User: The target is a DUF2283 domain-containing protein from the Terrabacteria group: MRNIYYDVEGDILSVTFVEVEDQPHTGIELSDNIVLYFNPDTEQPIKLLLLSYRRLVETSRKAPLPLDGLDSVPETVRNTVLRVAQREPVASFLQVMTEGTATVPTSRLPQVFTATALKAVA

The starting minibinder is: EEYARFRVDLSKYRVNATDTLGGYTVRVIVRKLDSGRYILKVSLRKKDSPSRFSLYYVKGDKWELLGHFNPWTRVESVYINGDEVKIRIR

Structure prediction before any mutation:
């Protein structure tokens, strides 16, 4: 069951996919403004945080935003995170784009559009 | 025991600052809120490791850790004084 909470003062969108109190989880910064929590054993998404949500939506409409937080992580972690982020339920909120060519320079990072502005959150 | 120290321009929407401490790159994002509180995100990044980060509401010398941080963060304390952010890391 999905719970969506918007902190108006902080401009923070929190999407909870699974209540997390008693399961293992890890948080990964996809970028400065996008944090994804998931269970590293099951690869189930747990929570998505979008910091400065309104500005993130505005800027992502103009151009895909790089997921530059993935530049510093091990390849296995990067691959796991992208797998989780490209499937439902995360895919309802982020459209993650990657190029699949083997010759793509390392400066070419996965990019995202913020997929959904939630109409009736408040 | 040392502090990473940043000067910030609080008239801006978001301030990014970077320093190096203990083999980590310390990155902060500070944004002043209408309530007089601040959002502070502190990230500790090291090549080929997941970043550690923590997120706070801060007012004066009082701070509140939001429940969305990575439990591996090393930040012991945070403080915002006028145009300066101080972060103690262990």
């Amino acid at each position: 069951m999905r719970n969506i909470y918007y902190d108006v003062e902080g401009d923070i969108l929190s999407v909870t996919f699974v209540e997390v109190e008693d399961q293992p989880h890890t948080g990964i910064e996809l970028s400065d403004n996008i944090v994804l929590y998931f269970n590293p054993d099951t690869e189930q998404p747990i929570k998505l945080l979008l910091l400065s949500y309104r500005r993130l939506v505005e800027t992502s409409r103009k151009a895909p935003l790089p997921l530059d937080g993935l530049d510093s992580v091990p390849e296995t972690v990067r691959n796991t995170v992208l797998r989780v982020a490209q499937r439902e339920p995360v895919a309802s909120f982020l459209q993650v784009m990657t190029e699949g060519t083997a010759t793509v320079p390392t400066s070419r990072l996965p990019q995202v559009f913020t997929a959904t502005a939630l109409k009736a959150v408040a | 025991e040392e502090y990473a120290r940043f000067r910030v321009d609080l008239s801006k929407y978001r301030v990014n600052a970077t320093d190096t401490l203990g083999g980590y790159t310390v990155r902060v994002i500070v944004r002043k809120l209408d309530s007089g509180r601040y959002i502070l995100k502190v990230s500790l990044r090291k090549k080929d490791s997941p970043s550690r980060f923590s997120l706070y509401y801060v007012k004066g010398d009082k701070w509140e850790l939001l429940g969305h941080f990575n439990p591996w963060t090393r930040v012991e304390s945070v403080y915002i004084n006028g145009d300066e952010v101080k972060i103690r890391i262990r």

Where do they meet?

Reply: The binder's strands and loops cover a site where acidic target residues Asp7, Glu9, Glu29 and Asp32 accompany a hydrophobic patch of Val35, Tyr37, Leu49 and Leu51. All structures and binding changes here are computed, not measured.

User: What happens with Asn16Val and Phe69Tyr in the binder?

Reply: Predicted binding is improved, making this mutant the best design so far. Residue 69, which only grazed target Tyr37, now hydrogen-bonds to it through the backbone. Val16 brushes target Asp32, and binder Arg14 gains a salt bridge to that aspartate. Either edit could be responsible.

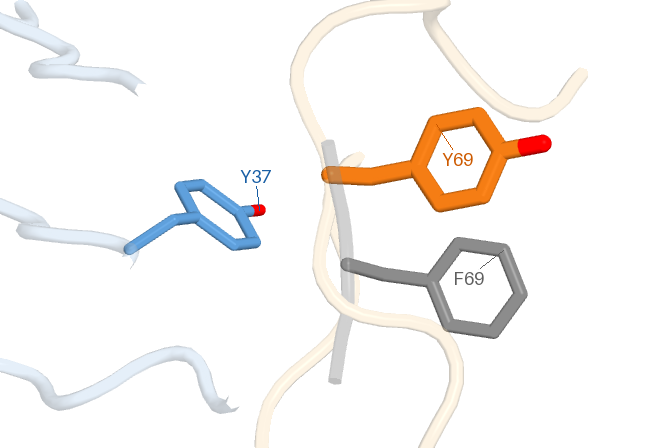
Phe69Tyr beside target Tyr37, with the old side chain gray, the new one orange and the target blue. Throughout, dashed lines are the polar contacts of just the one model drawn; the text follows the consensus of the predictions, so the two can differ.

User: How about Lys41Leu with Gly67His?

Reply: That is a predicted loss. Leucine cannot make Lys41's salt bridge to target Glu29 or its hydrogen bond to the backbone of target Asp32. His67 gains contacts with target Tyr37 and Leu49, apparently too little to compensate.

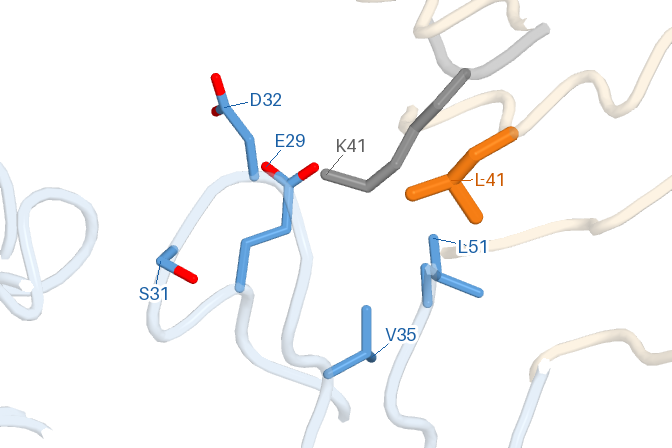
Lys41Leu among target Glu29, Asp32, Val35 and Leu51.

User: And Arg52Ala with Leu55Trp?

Reply: The calculation disfavors them. Leu55 rested against target Leu51, whereas tryptophan meets target Val35 and Leu49. Residue 52 stays peripheral. The binder shifts, perhaps to fit the bulky ring, and its Ser43 loses a hydrogen bond to target Glu29.

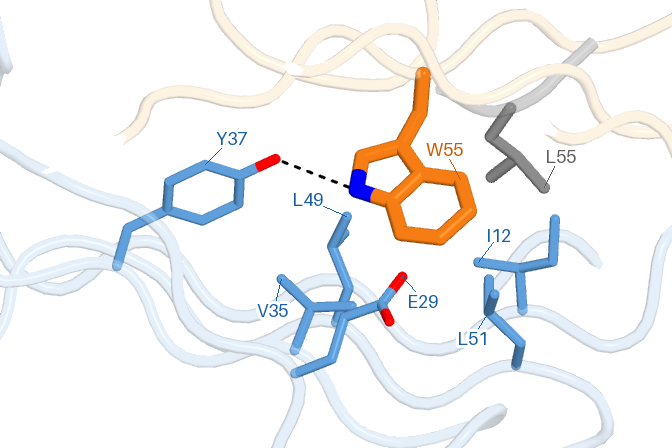
Leu55Trp with target Val35, Leu49 and Leu51.

User: What do Ser49Glu and Lys86Ser do?

Reply: Predicted binding is essentially unchanged, and neither is kept. Loop residue 49 exchanges a backbone hydrogen bond with target Ser72 for glancing contacts, while binder Tyr69 settles against target Tyr37 and Leu49. Residue 86 stays out of the interface.

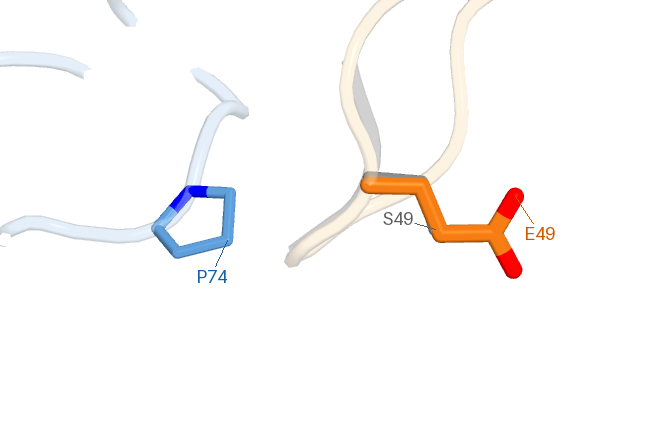
Ser49Glu near target Pro74.

User: What about Arg14Lys and Tyr57Gly?

Reply: Predicted affinity is lower. Lysine keeps the charge but loses Arg14's bonds to target Asp32 and Asn33. Glycine gives up Tyr57's hydrogen bonds to target Asp7 and Gly10, and may also loosen its strand.

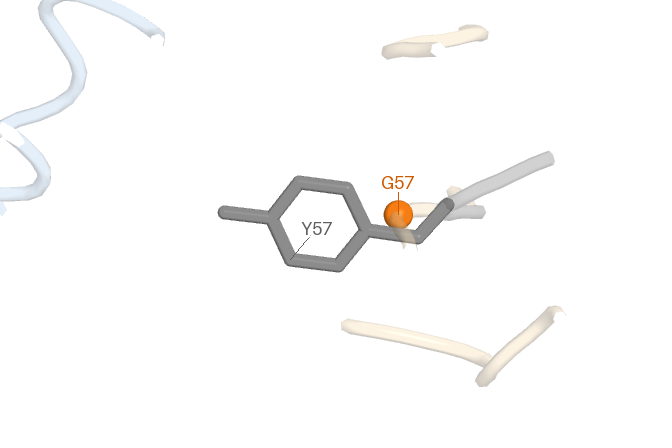
Tyr57Gly, with the old binder overlaid on the new pose.

User: And Ser35His plus Asp48His?

Reply: The predicted loss is large. These loop residues had hydrogen-bonded to target Glu9 and Ser72, respectively. The mutant cannot be placed reliably, so contacts do not reveal the cause.

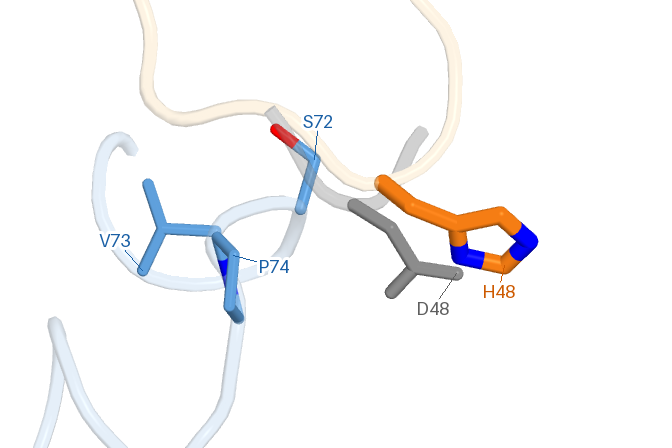
Asp48His overlaid on the earlier pose, near target Ser72, Val73 and Pro74.

User: How do Tyr13Ile and Arg45Met fare?

Reply: They are strongly disfavored by the calculation. The binder sits differently, with neither new residue in steady contact. Tyr13 only skimmed the target, but Arg45 bridged target Glu29 and Asp32, so its lost charge is a plausible cause.

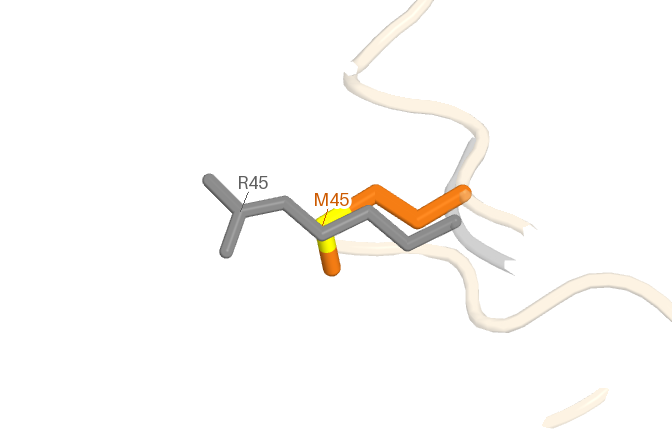
Arg45Met, with the old binder overlaid on the new pose.

User: What about Leu55Ile with Gly67Glu?

Reply: This is a predicted gain, and both are carried forward. Isoleucine, well suited to strands, preserves the contact with target Leu51. Where glycine made no lasting contact, Glu67 hydrogen-bonds to target Tyr37, pairs with target Lys47 and lies against target Leu49. The edits' separate contributions are unknown.

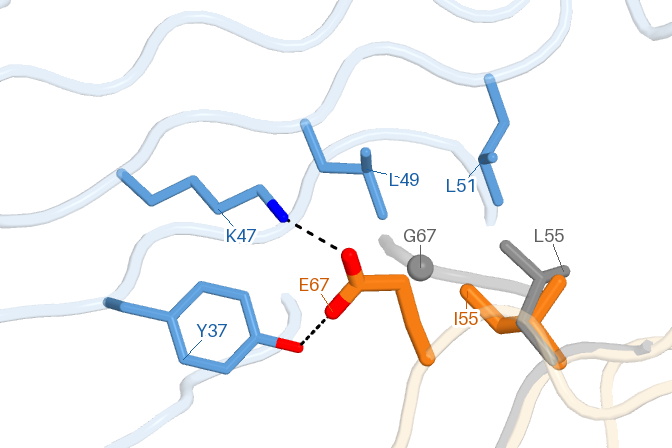
Gly67Glu and Leu55Ile with target Tyr37, Lys47, Leu49 and Leu51, the old binder overlaid on the new pose.

User: And Leu66Met with Glu67Phe?

Reply: Predicted affinity is about the same, so the best design so far stands. Met66 loses a faint contact with target Ile12. Phe67 gives up the polar bonds but still meets target Leu49, and binder His68 gains a backbone hydrogen bond to target Tyr37. The salt bridge thus seems replaceable.

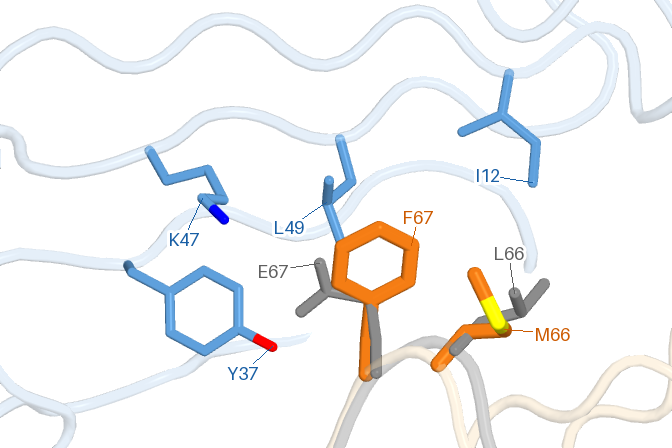
Glu67Phe and Leu66Met with target Ile12, Tyr37, Lys47 and Leu49.

User: What comes of Arg31Gly and Glu67Pro?

Reply: Predicted binding is reduced. Glycine loses Arg31's hydrogen bonds to target Gly10 and Ser52, while proline loses Glu67's contacts and merely grazes target His25. Both tend to disturb strands, which may explain why the binder shifts.

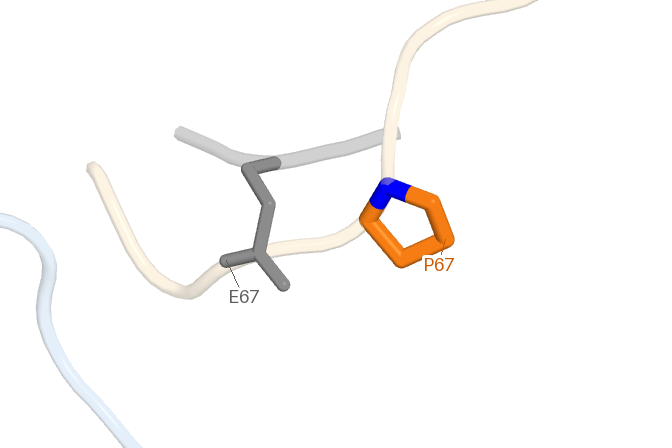
Glu67Pro, with the old binder overlaid on the new pose.

User: How about Pro50Ile with Lys86Ser?

Reply: The calculation favors this mutant, which becomes the best design so far. Unlike proline, Ile50 reaches from its loop to target Ile28 and Val77, and binder Ser49 forms a backbone hydrogen bond with target Ser72. Ser86 makes no steady contact, so the added hydrophobic packing is the likelier explanation, though it is not tested alone.

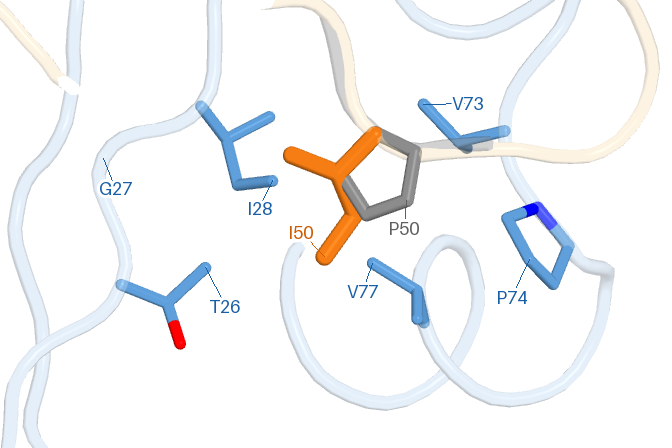
Pro50Ile with target Ile28, Val73, Pro74 and Val77.

User: And Ile29Val with Asp48Gly?

Reply: There is little predicted change, and neither is adopted. Valine still rests on target Asp32. Glycine preserves the hydrogen bond to target Ser72, which runs between backbones and needs no side chain.

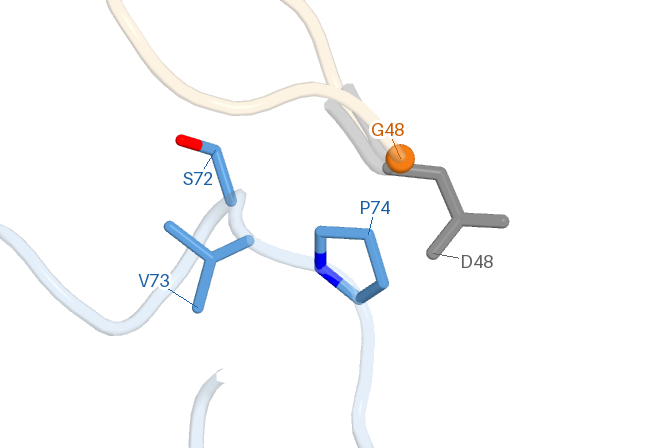
Asp48Gly near target Ser72, Val73 and Pro74.

User: What do Arg31Phe and Leu33Phe do?

Reply: Predicted affinity is far lower. Arg31 had bonded to target Gly10 and Ser52, and Leu33 lay against target Glu9 and Gly10. Two rings might crowd that target loop, but the mutant's placement is too uncertain to tell.

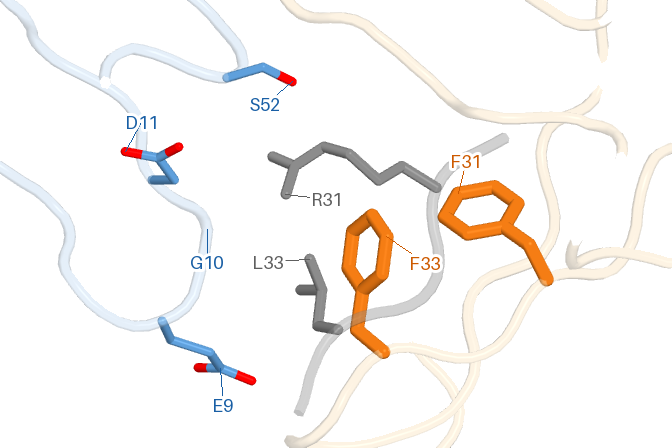
Arg31Phe and Leu33Phe overlaid on the earlier pose, near target Glu9, Gly10, Asp11 and Ser52.

User: What about Ile55Asp and Tyr57His?

Reply: They bring a large predicted loss. Residue 55 leaves target Leu51 for target Leu49, placing a charge on a hydrophobic surface, which is probably costly. His57 retains none of tyrosine's contacts with target Asp7, Glu9 and Gly10.

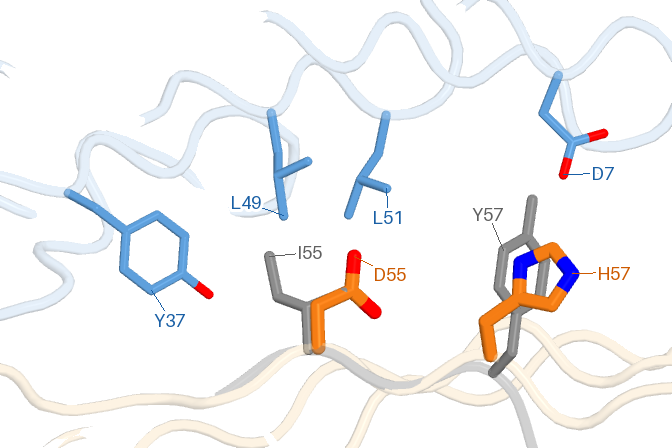
Tyr57His and Ile55Asp with target Asp7, Tyr37, Leu49 and Leu51, the old binder overlaid on the new pose.

User: And Ile39Val with Phe53Lys?

Reply: Predicted binding is sharply reduced. Phe53 covered target Glu29, Val35 and Tyr37, whereas lysine just brushes target Gly27, and the binder shifts. Val39 sits against target Ile12, so the lost aromatic packing seems the likelier cause.

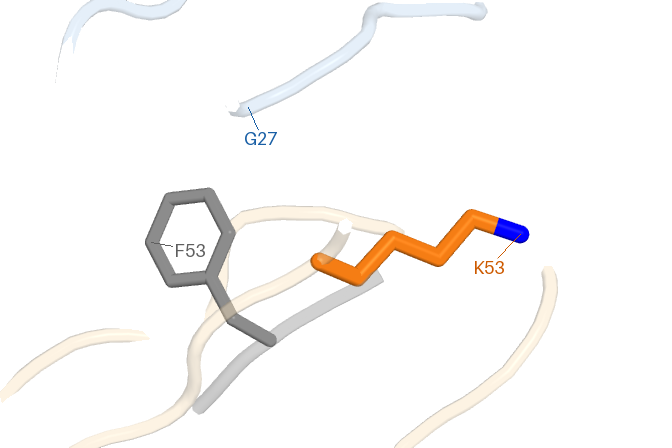
Phe53Lys near target Gly27, with the old binder overlaid on the new pose.

User: How do Asp19Lys and Arg31Phe fare?

Reply: Predicted binding is roughly unchanged, and they are not kept. Residue 19 stays out of contact. Phe31 replaces arginine's hydrogen bonds with packing against target Asn33, Leu51 and Ser52. This suggests that the earlier loss with two phenylalanines arises from Leu33Phe or the combination.

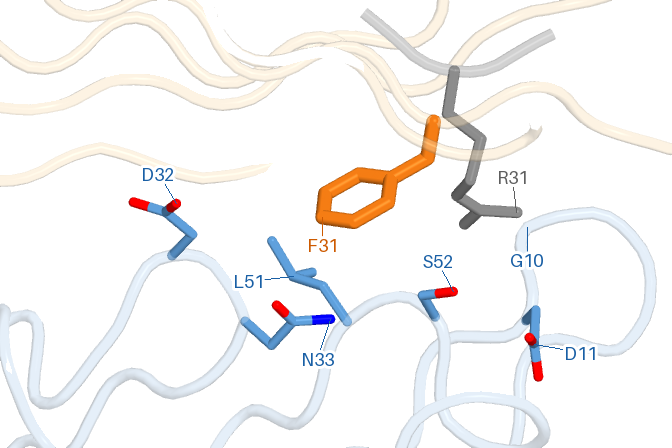
Arg31Phe with target Gly10, Asn33, Leu51 and Ser52.

User: What about Arg27Lys with Glu67Leu?

Reply: The calculation disfavors the pair. Lys27 keeps the salt bridge to target Asp32, and Leu67 lies against target Tyr37 and Leu49 without glutamate's polar bonds. The Phe67 mutant lacks those bonds too yet holds level, so the contacts do not fully explain this.

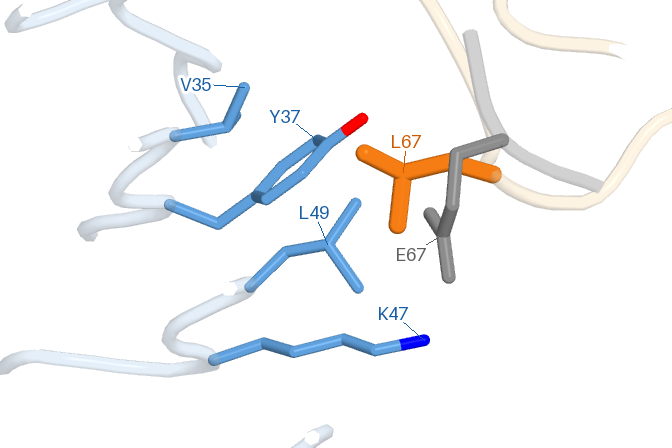
Glu67Leu with target Val35, Tyr37, Lys47 and Leu49.

User: Which design is best overall?

Reply: The one carrying Asn16Val, Pro50Ile, Leu55Ile, Gly67Glu, Phe69Tyr and Lys86Ser. Its predicted binding is far better than the starting design's, with a confidently modelled interface. Its sequence is: EEYARFRVDLSKYRVVATDTLGGYTVRVIVRKLDSGRYILKVSLRKKDSISRFSIYYVKGDKWELLEHYNPWTRVESVYINGDEVSIRIR

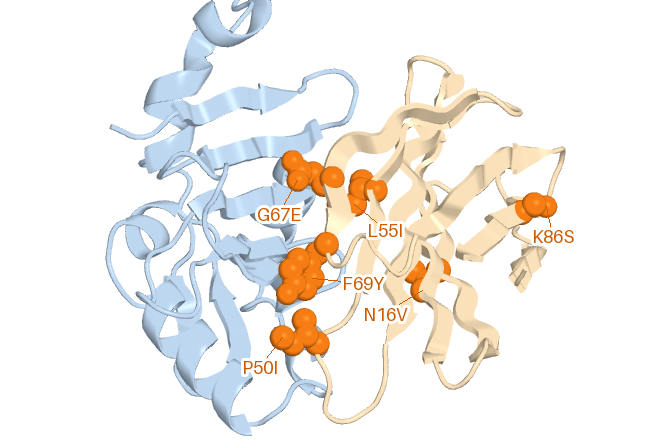
The final complex, with the target pale blue, the binder pale orange and the changed side chains as orange spheres.

User: What does this target want from a binder?

Reply: The predictions favor positive side chains facing the target's acids: binder Arg14, Arg27, Lys41 and Arg45 around target Glu29 and Asp32, and binder Arg37 at target Glu9. They also favor hydrophobic cover, with an aromatic ring at binder position 53, a medium aliphatic side chain at 55 and isoleucine at 50. Binder Leu33 and Tyr57 hold the target loop around Gly10. At binder position 67, glutamate suits target Tyr37, Lys47 and Leu49, although phenylalanine appears tolerated there, as it does at binder position 31.

Because the edits come in pairs, individual blame remains an inference. Still, the predictions argue against removing the binder's charge at 41 or 45, adding charge at 53 or 55, putting bulky rings at 33 or 55, replacing Tyr57 with something smaller, and introducing glycine or proline into the contacting strands.